Scientist: The target is Type I-E CRISPR-associated protein Cse2/CasB: MSDTIQKKLMILNDSHKKIIDEWFSMLQQRQCKFNGINYNGRKLRAELRRVSLSELIILQDGYTILANKLLNNDSKLAQTDIHYHALQILVNVAVFAELNNDKAPFAAQLSEKVKGGERNYLSKLRFERLLNSETPEEFCQRLIRAVKLRGEKGVNLTSLADGIFLWMQEWYAREHNWPANTNPLKRFSTRWAMDYFSTKNNTKE

The starting antibody Fv, with heavy (HC) and light (LC) chains each numbered sequentially, is: VH: EVQLQESGAELMKPGASVKISCKATGYSITNNAIEWIKQRPGHSLEWIGEILLFFGRAYYNEKVKGKVTFTADASSNTAYMQLSSLTSEDSAVYYCARGNGFYNYWGQGTTLTVSS VL: DIELTQSPATLSVTPGDSVSLSCRASQSVHLYLHWYQQKSHESPRLLIKYAKVLESGIPSRFSGSGSGTDFTLSINSVETEDFGVYFCQQRYSGPYTFGGGTKLDIK

Predicted complex (target, then binder):
């Protein structure tokens, strides 16, 4: 108990998880329905993969259908600059995931050993650099690399998304000189470091 | 329909305090930031800051630190901006706007005149 | 603070002319730049969001281009209702700054 500091999600809830999981599943299919509308999900995914954070991702149908479902008046996730930026990062990163794998937190998945070796999927040095990203663009680029290194093992999309939203809130707080969260265990870097450096085999209970 | 209705024009003396209201209809102020913008005659728009009721936070332009306080009342769906220690430089039109990544809805503006 | 420089300060044209208004940022704001129109004695009105996306209800003679530090608002065939002041705003990093404005006047 006391040696496991992983907590439930900080920003997102189970309703948000369902939306993100369904959106990701839709992107893997040639014909699918999302929110009552028919799409070619694999075409949308290809279009999103060609767009960088510095381009008009908001014009892409693959982004828009998630944004409309996740950030609306009925959701418990406010429609603010903070959350729109976080969503743009999430979409830019998630389209490179091969599989939605929710068996462990995303940061814990980065510390798993590559099959047939002794190396982590993301090295300790690279993980520390990821935690210390200074800009949304740098964070996005490093996340894309980390997701690609996971390859066919996949990533926990909701855990990844929750971390992106938390990181973005903290970045905005620094840019606005808001006080830091008084509980250090609620901070992005602490939560992800605890997941990555867990004493257990990073398997979910 | 989304609308933002501000309180009426104010004529104030130097050193006084004033509280400008911004009542929202058509949505809950917990869903978006309410942002405040100042415009002095013949000048550009100046961002004063925002209240993010969802986060329980306010963020102020450093230039107005100590001058401005944001509050909000979710039950009346109304945001407030209080300006203290008024000077003639505070004479301006003050807008509230719904922060949804951009301002697609603005209040009508509140004219504040500070004169001796 | 990210500074936005708008040029020209004033532009005098006749209806039917096409114009371009410039907004330059002191550092990259990526796509987080928005354009507003303000007519005399009115609140500002959103025209273009994210540098290039036309707001619903805005005439198609308005368009936006650019990313990073250099942005342009274009009006093809100016109409009499288009005269007023145009502001750009960046929302990449707080404080969210506005440009000084470009006044579009009838010649």
């Amino acid at each position: 108990m006391s040696d496991t500091i992983q907590k439930k999600l900080m920003i997102l809830n189970d309703s948000h998880k369902k939306i993100i999981d369904e959106w990701f599943s839709m992107l893997q299919q040639r014909q699918c329905k999302f929110n009552g509308i028919n799409y070619n999900g694999r075409k949308l995914r290809a279009e999103l993969r060609r767009v960088s954070l510095s381009e008009l991702i908001i014009l892409q149908d693959g982004y828009t259908i998630l944004a409309n479902k996740l950030l609306n008046n009925d959701s418990k996730l406010a429609q603010t600059d903070i959350h729109y930026h976080a969503l743009q990062i999430l979409v830019n990163v998630a389209v490179f995931a091969e599989l939605n794998n929710d068996k462990a937190p995303f940061a814990a998945q980065l510390s798993e050993k590559v099959k047939g070796g002794e190396r982590n999927y993301l090295s300790k040095l690279r993980f520390e650099r990821l935690l210390n990203s200074e800009t949304p663009e740098e964070f996005c680029q490093r996340l894309i690399r980390a997701v690609k290194l996971r390859g066919e093992k996949g990533v926990n999309l909701t855990s990844l998304a929750d971390g992106i939203f938390l990181w973005m809130q903290e970045w905005y707080a620094r840019e606005h000189n808001w006080p830091a969260n008084t509980n250090p265990l609620k901070r992005f870097s602490t939560r992800w470091a605890m997941d990555y450096f867990s004493t257990k085999n990073n398997t979910k209970e | 329909e989304v609308q933002l209705q501000e309180s009426g024009a104010e004529l104030m003396k130097p050193g006084a305090s004033v509280k400008i209201s911004c009542k929202a209809t058509g949505y809950s102020i917990t869903n978006n930031a309410i942002e405040w913008i100042k415009q002095r005659p013949g000048h550009s728009l100046e961002w004063i800051g925002e209240i993010l009721l969802f986060f329980g936070r306010a963020y102020y332009n450093e230039k107005v630190k100590g001058k401005v306080t944001f509050t909000a009342d979710a039950s009346s769906n109304t945001a407030y901006m209080q300006l203290s220690s008024l000077t003639s430089e505070d004479s301006a039109v003050y807008y509230c706007a719904r922060g949804n990544g951009f301002y697609n809805y603005w209040g009508q503006g509140t004219t504040l005149t500070v004169s001796s | 603070d990210i500074e936005l420089t708008q040029s020209p300060a004033t532009l005098s044209v006749t209806p039917g002319d096409s114009v371009s208004l410039s907004c330059r940022a002191s550092q990259s704001v990526h796509l987080y730049l928005h354009w507003y129109q303000q007519k005399s004695h009115e609140s500002p009105r959103l025209l273009i969001k994210y540098a290039k996306v036309l707001e619903s209800g805005i005439p198609s003679r308005f368009s936006g281009s650019g990313s990073g530090t250099d942005f342009t608002l274009s009006i093809n065939s100016v109409e009499t209702e288009d005269f007023g002041v145009y502001f750009c705003q960046q929302r990449y990093s707080g404080p969210y700054t506005f440009g000084g404005g470009t006044k579009l006047d009838i010649k």

Colleague: All structures and binding effects here come from computation rather than measurement.

Scientist: LC Leu31 rests against the target's Ser54 and Glu55. What does LC L31Y do?

Colleague: It is superior by the score and becomes the reference. Tyrosine packs against target Glu55 and Leu56 and hydrogen-bonds to Gln88. It probably helps by offering a broad ring and a polar tip that leucine lacks.

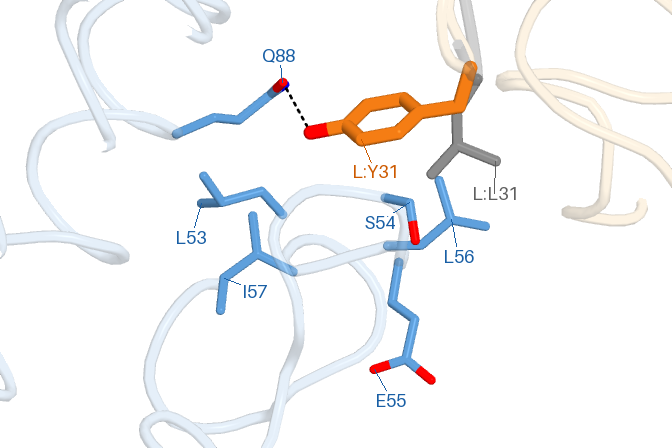
LC L31Y near target Glu55, Leu56 and Gln88, with the old side chain gray, the new one orange and the target blue. Only one of the repeated predictions is pictured each time, with dashes for its possible hydrogen bonds; a bond that most other predictions lack is treated as absent in the text.

Scientist: LC His30 hydrogen-bonds to target Glu137, and LC Tyr32 to target His85 and Gln88. How about LC H30G + LC Y32N?

Colleague: That candidate is far inferior by the score. Neither replacement keeps a steady contact, and LC Tyr31 loses its bond to target Gln88. The smaller residues seem to dismantle a polar network, though their shares can't be separated.

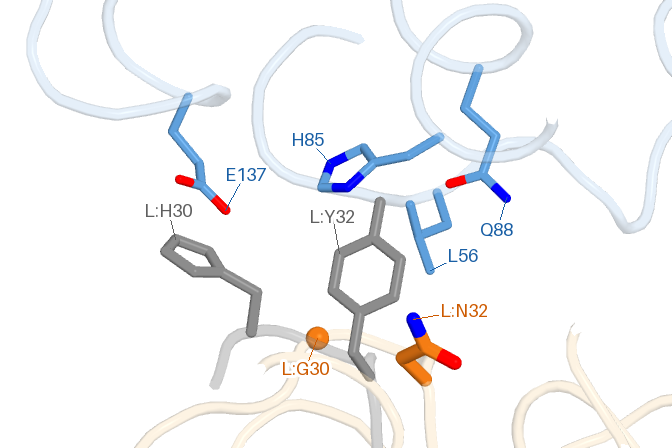
LC H30G + LC Y32N with target His85, Gln88 and Glu137.

Scientist: And LC Y50Q, where the tyrosine lies against target Ile58?

Colleague: By the score, it is inferior by a wide margin. The complex can't be modelled confidently, so new contacts are unknown. Glutamine may be a poor substitute for a ring covering a hydrophobic side chain.

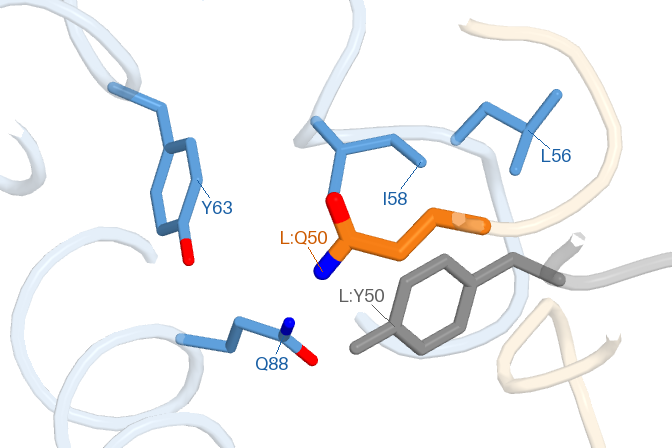
LC Y50Q with target Leu56, Ile58 and Tyr63.

Scientist: HC Gly99 only grazes target Gln79. Does HC G99A matter?

Colleague: It is about level with the reference, which stays. Alanine brushes target Gln79 and Asp81, so the methyl apparently fits without adding much.

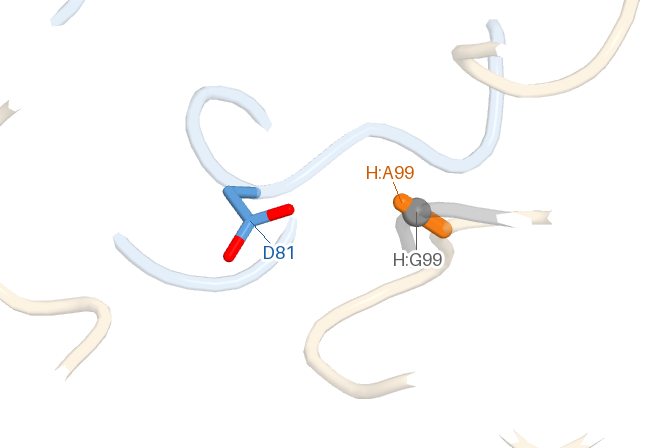
HC G99A beside target Asp81.

Scientist: Consider HC N32F + LC S93G. The asparagine hydrogen-bonds to the backbone of target Gln79, and the serine to target Glu175.

Colleague: The pair is superior by the score and is carried forward. Phenylalanine packs against target Gln79, glycine hardly reaches Glu175, and LC Tyr96 gains a hydrogen bond to target Tyr172. The new contacts may outweigh the two lost bonds, but neither mutation can be credited alone.

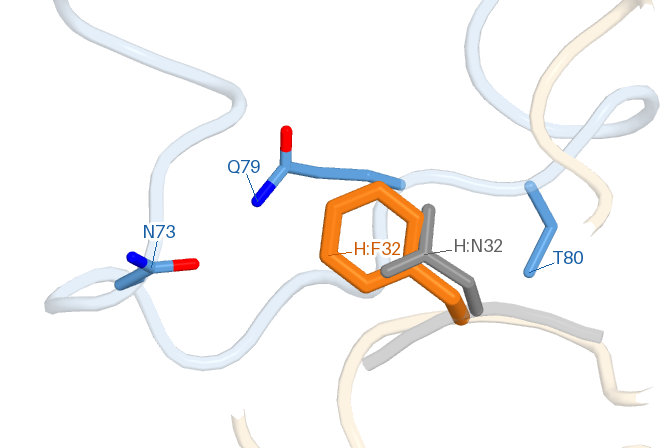
HC N32F with target Asn73, Gln79 and Thr80.

Scientist: HC Asn31 makes a backbone-to-backbone hydrogen bond with target Gln79. What happens with HC N31Y?

Colleague: The score is essentially unchanged, so we keep asparagine. The backbone bond survives and tyrosine meets target Lys76 and Ala78, but HC Phe54 loses target His83, perhaps cancelling the gain.

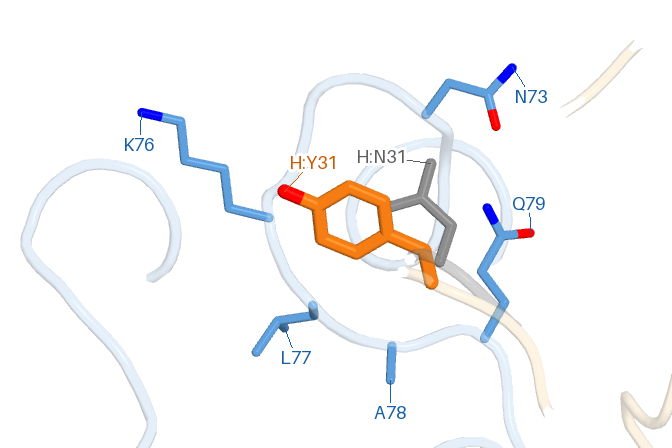
HC N31Y with target Lys76, Ala78 and Gln79.

Scientist: What about HC A58F + LC Y31I? The alanine skims target Trp178, while the tyrosine contacts target Glu55, Leu56 and Gln88.

Colleague: This candidate is inferior by the score. HC Phe58 gains a backbone hydrogen bond to target Trp178, but isoleucine packs on target Ser54 and Glu55, like the original leucine. Losing the Gln88 bond plausibly contributes, although the HC mutation may too.

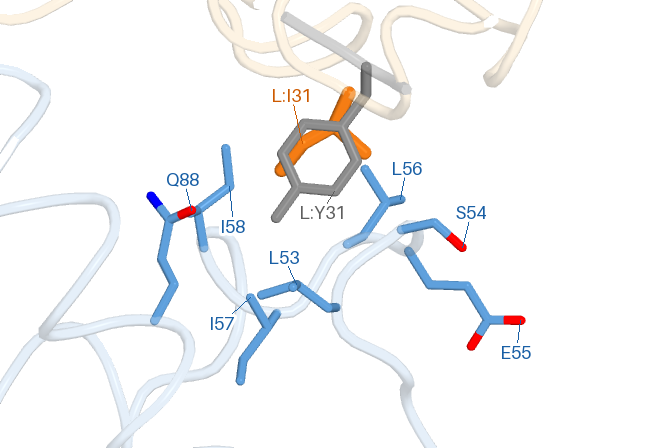
LC Y31I with target Ser54, Glu55, Leu56 and Gln88.

Scientist: HC Ala33 makes only light contact with target Thr80. How does HC A33S fare?

Colleague: By the score, it is inferior. Serine touches the same residue just as lightly, so the contacts don't explain the drop.

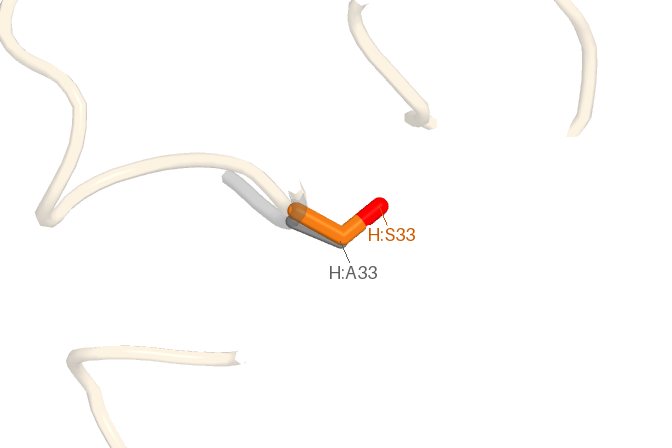
HC A33S, with no target residue close enough to draw.

Scientist: HC Phe54 spans target Lys76, Leu77, Ala78 and His83. And HC F54L?

Colleague: It comes out far inferior by the score. Leucine keeps only target Ala78, while HC Arg57 loses target Trp178 and HC Tyr59 loses target His176. The cost may partly lie in unsettling those neighbours.

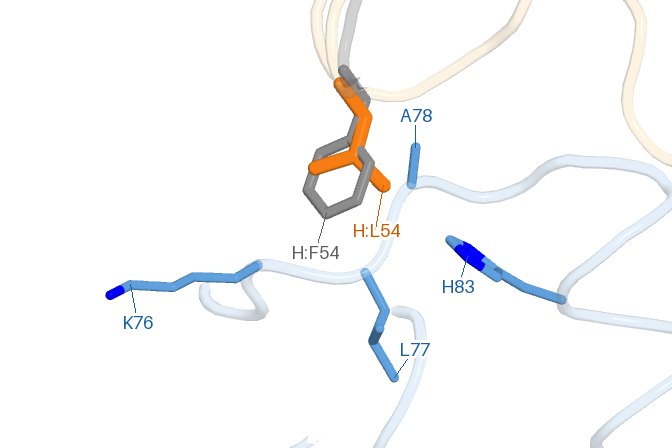
HC F54L with target Lys76, Leu77, Ala78 and His83.

Scientist: Take HC N31T + LC Y92F. The asparagine has its backbone bond to target Gln79; the tyrosine packs against target Glu137 and Trp171 and hydrogen-bonds to Glu137.

Colleague: Together they are greatly inferior by the score. Threonine preserves the backbone bond, whereas phenylalanine scarcely contacts either target residue. I suspect the missing hydroxyl, which can anchor the ring to a carboxylate, but the pairing leaves that unproven.

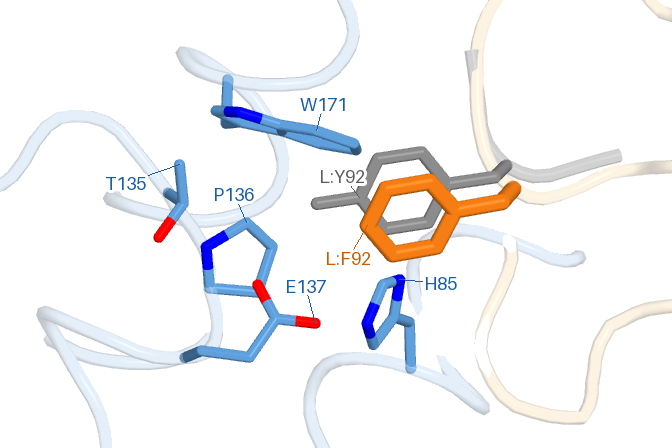
LC Y92F with target His85, Glu137 and Trp171.

Scientist: How about HC F54V + LC Y92S, replacing the rings that contact the target's Lys76 to Ala78 and His83, and its Glu137 and Trp171?

Colleague: The result is inferior by the score. Valine holds only target Ala78, and serine just brushes Trp171, presumably too short to bond to Glu137. Why this costs less than HC F54L alone is unclear from the contacts.

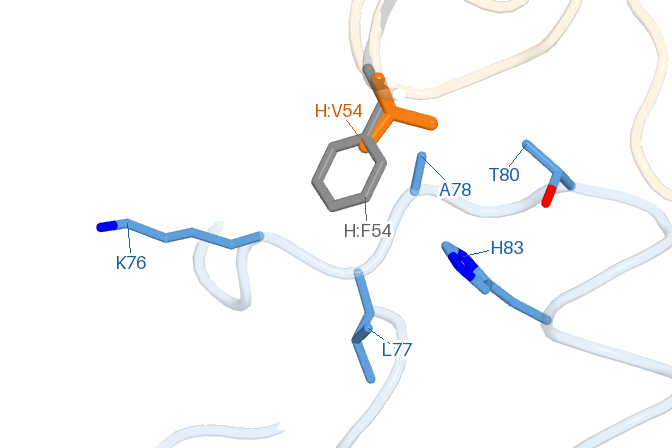
HC F54V with target Lys76, Ala78 and His83.

Scientist: And HC F54D + HC F55L? Alongside HC Phe54's patch around target Ala78, HC Phe55 packs against target Ile82, His83 and Gln169.

Colleague: This candidate is superior by the score and takes over as the reference. Aspartate retains only target Ala78, and leucine grazes Ile82 and Gln169. However, HC Tyr59 gains target Ala173, and HC Glu62 hydrogen-bonds to target Asn177. Shrinking both rings may let the heavy chain settle differently, though neither mutation is isolated.

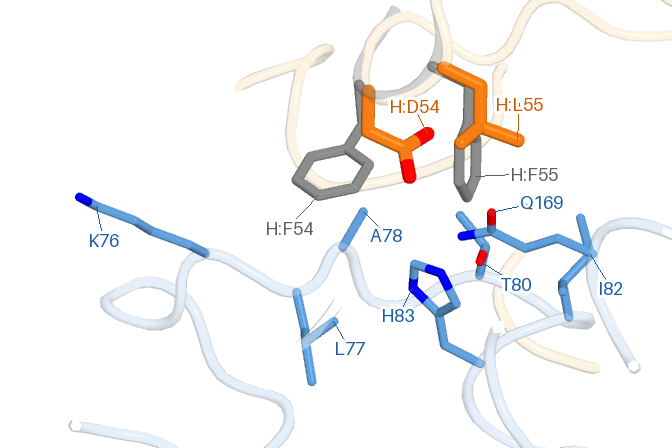
HC F54D + HC F55L with target Ala78, Ile82, His83 and Gln169.

Scientist: What of HC N100W + LC Y31F? The asparagine lightly touches target Gln79, Asp81 and Tyr84; the tyrosine packs on target Glu55 and Leu56 and bonds to Gln88.

Colleague: It is far inferior by the score, and no reliable binding arrangement emerges. Tryptophan might crowd the interface, and phenylalanine has no hydroxyl for target Gln88. Either could be responsible.

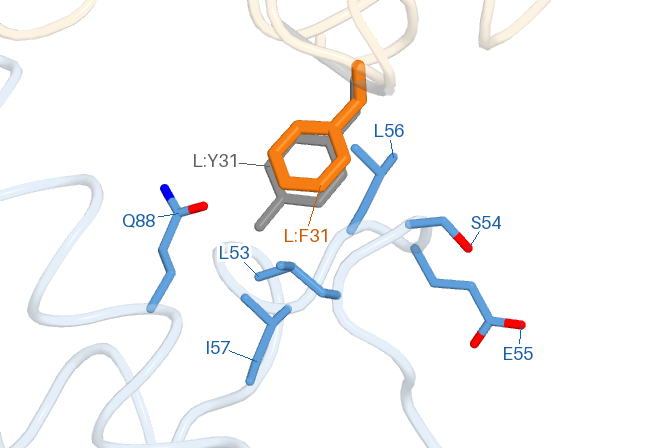
LC Y31F with target Glu55, Leu56 and Gln88.

Scientist: And HC N100P + HC N104D? HC Asn100 has those same light contacts, and HC Asn104 has no steady one.

Colleague: By the score, the pair is inferior. Proline packs against target Tyr84 and aspartate stays out of contact, but HC Gly101 loses its backbone hydrogen bond to target Asp81. Proline's rigidity may distort the loop, although the added charge could matter too.

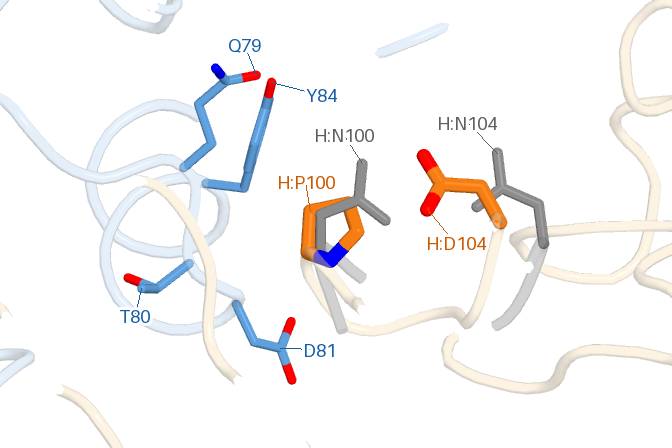
HC N100P + HC N104D with target Gln79, Asp81 and Tyr84.

Scientist: Which design is best overall?

Colleague: The one carrying LC L31Y + LC S93G + HC N32F + HC F54D + HC F55L. It is far superior to the start by the score, with a confidently predicted interface: VH: EVQLQESGAELMKPGASVKISCKATGYSITNFAIEWIKQRPGHSLEWIGEILLDLGRAYYNEKVKGKVTFTADASSNTAYMQLSSLTSEDSAVYYCARGNGFYNYWGQGTTLTVSS VL: DIELTQSPATLSVTPGDSVSLSCRASQSVHYYLHWYQQKSHESPRLLIKYAKVLESGIPSRFSGSGSGTDFTLSINSVETEDFGVYFCQQRYGGPYTFGGGTKLDIK

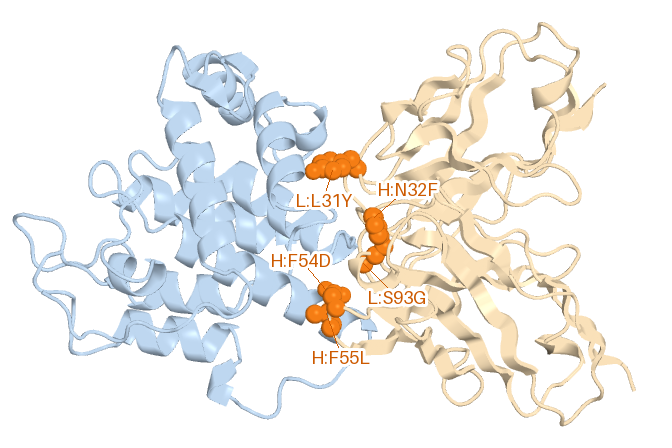
The final complex, with the target pale blue, the binder pale orange and changed side chains as orange spheres.

Scientist: So what does this target want from a binder?

Colleague: The predictions favor tyrosines that both pack and hydrogen-bond: LC Tyr31 and Tyr32 at target Gln88, LC Tyr92 at target Glu137, and LC Tyr96 at target Tyr172. LC His30 also bonds to Glu137, and LC Tyr50 covers target Ile58. Target Asp81 takes a salt bridge from LC Arg91 and a backbone bond from HC Gly101. HC Phe32 rests on target Gln79, while HC Tyr59 spreads across the target's Tyr172 to Trp178 region.

They discourage replacing LC tyrosines 31, 32, 50 and 92, adding a hydroxyl at HC 33, or putting tryptophan or proline at HC 100, though much of that evidence comes from paired mutations. At HC 54 and 55 they favor aspartate and leucine together, while leucine at 54 alone is best avoided.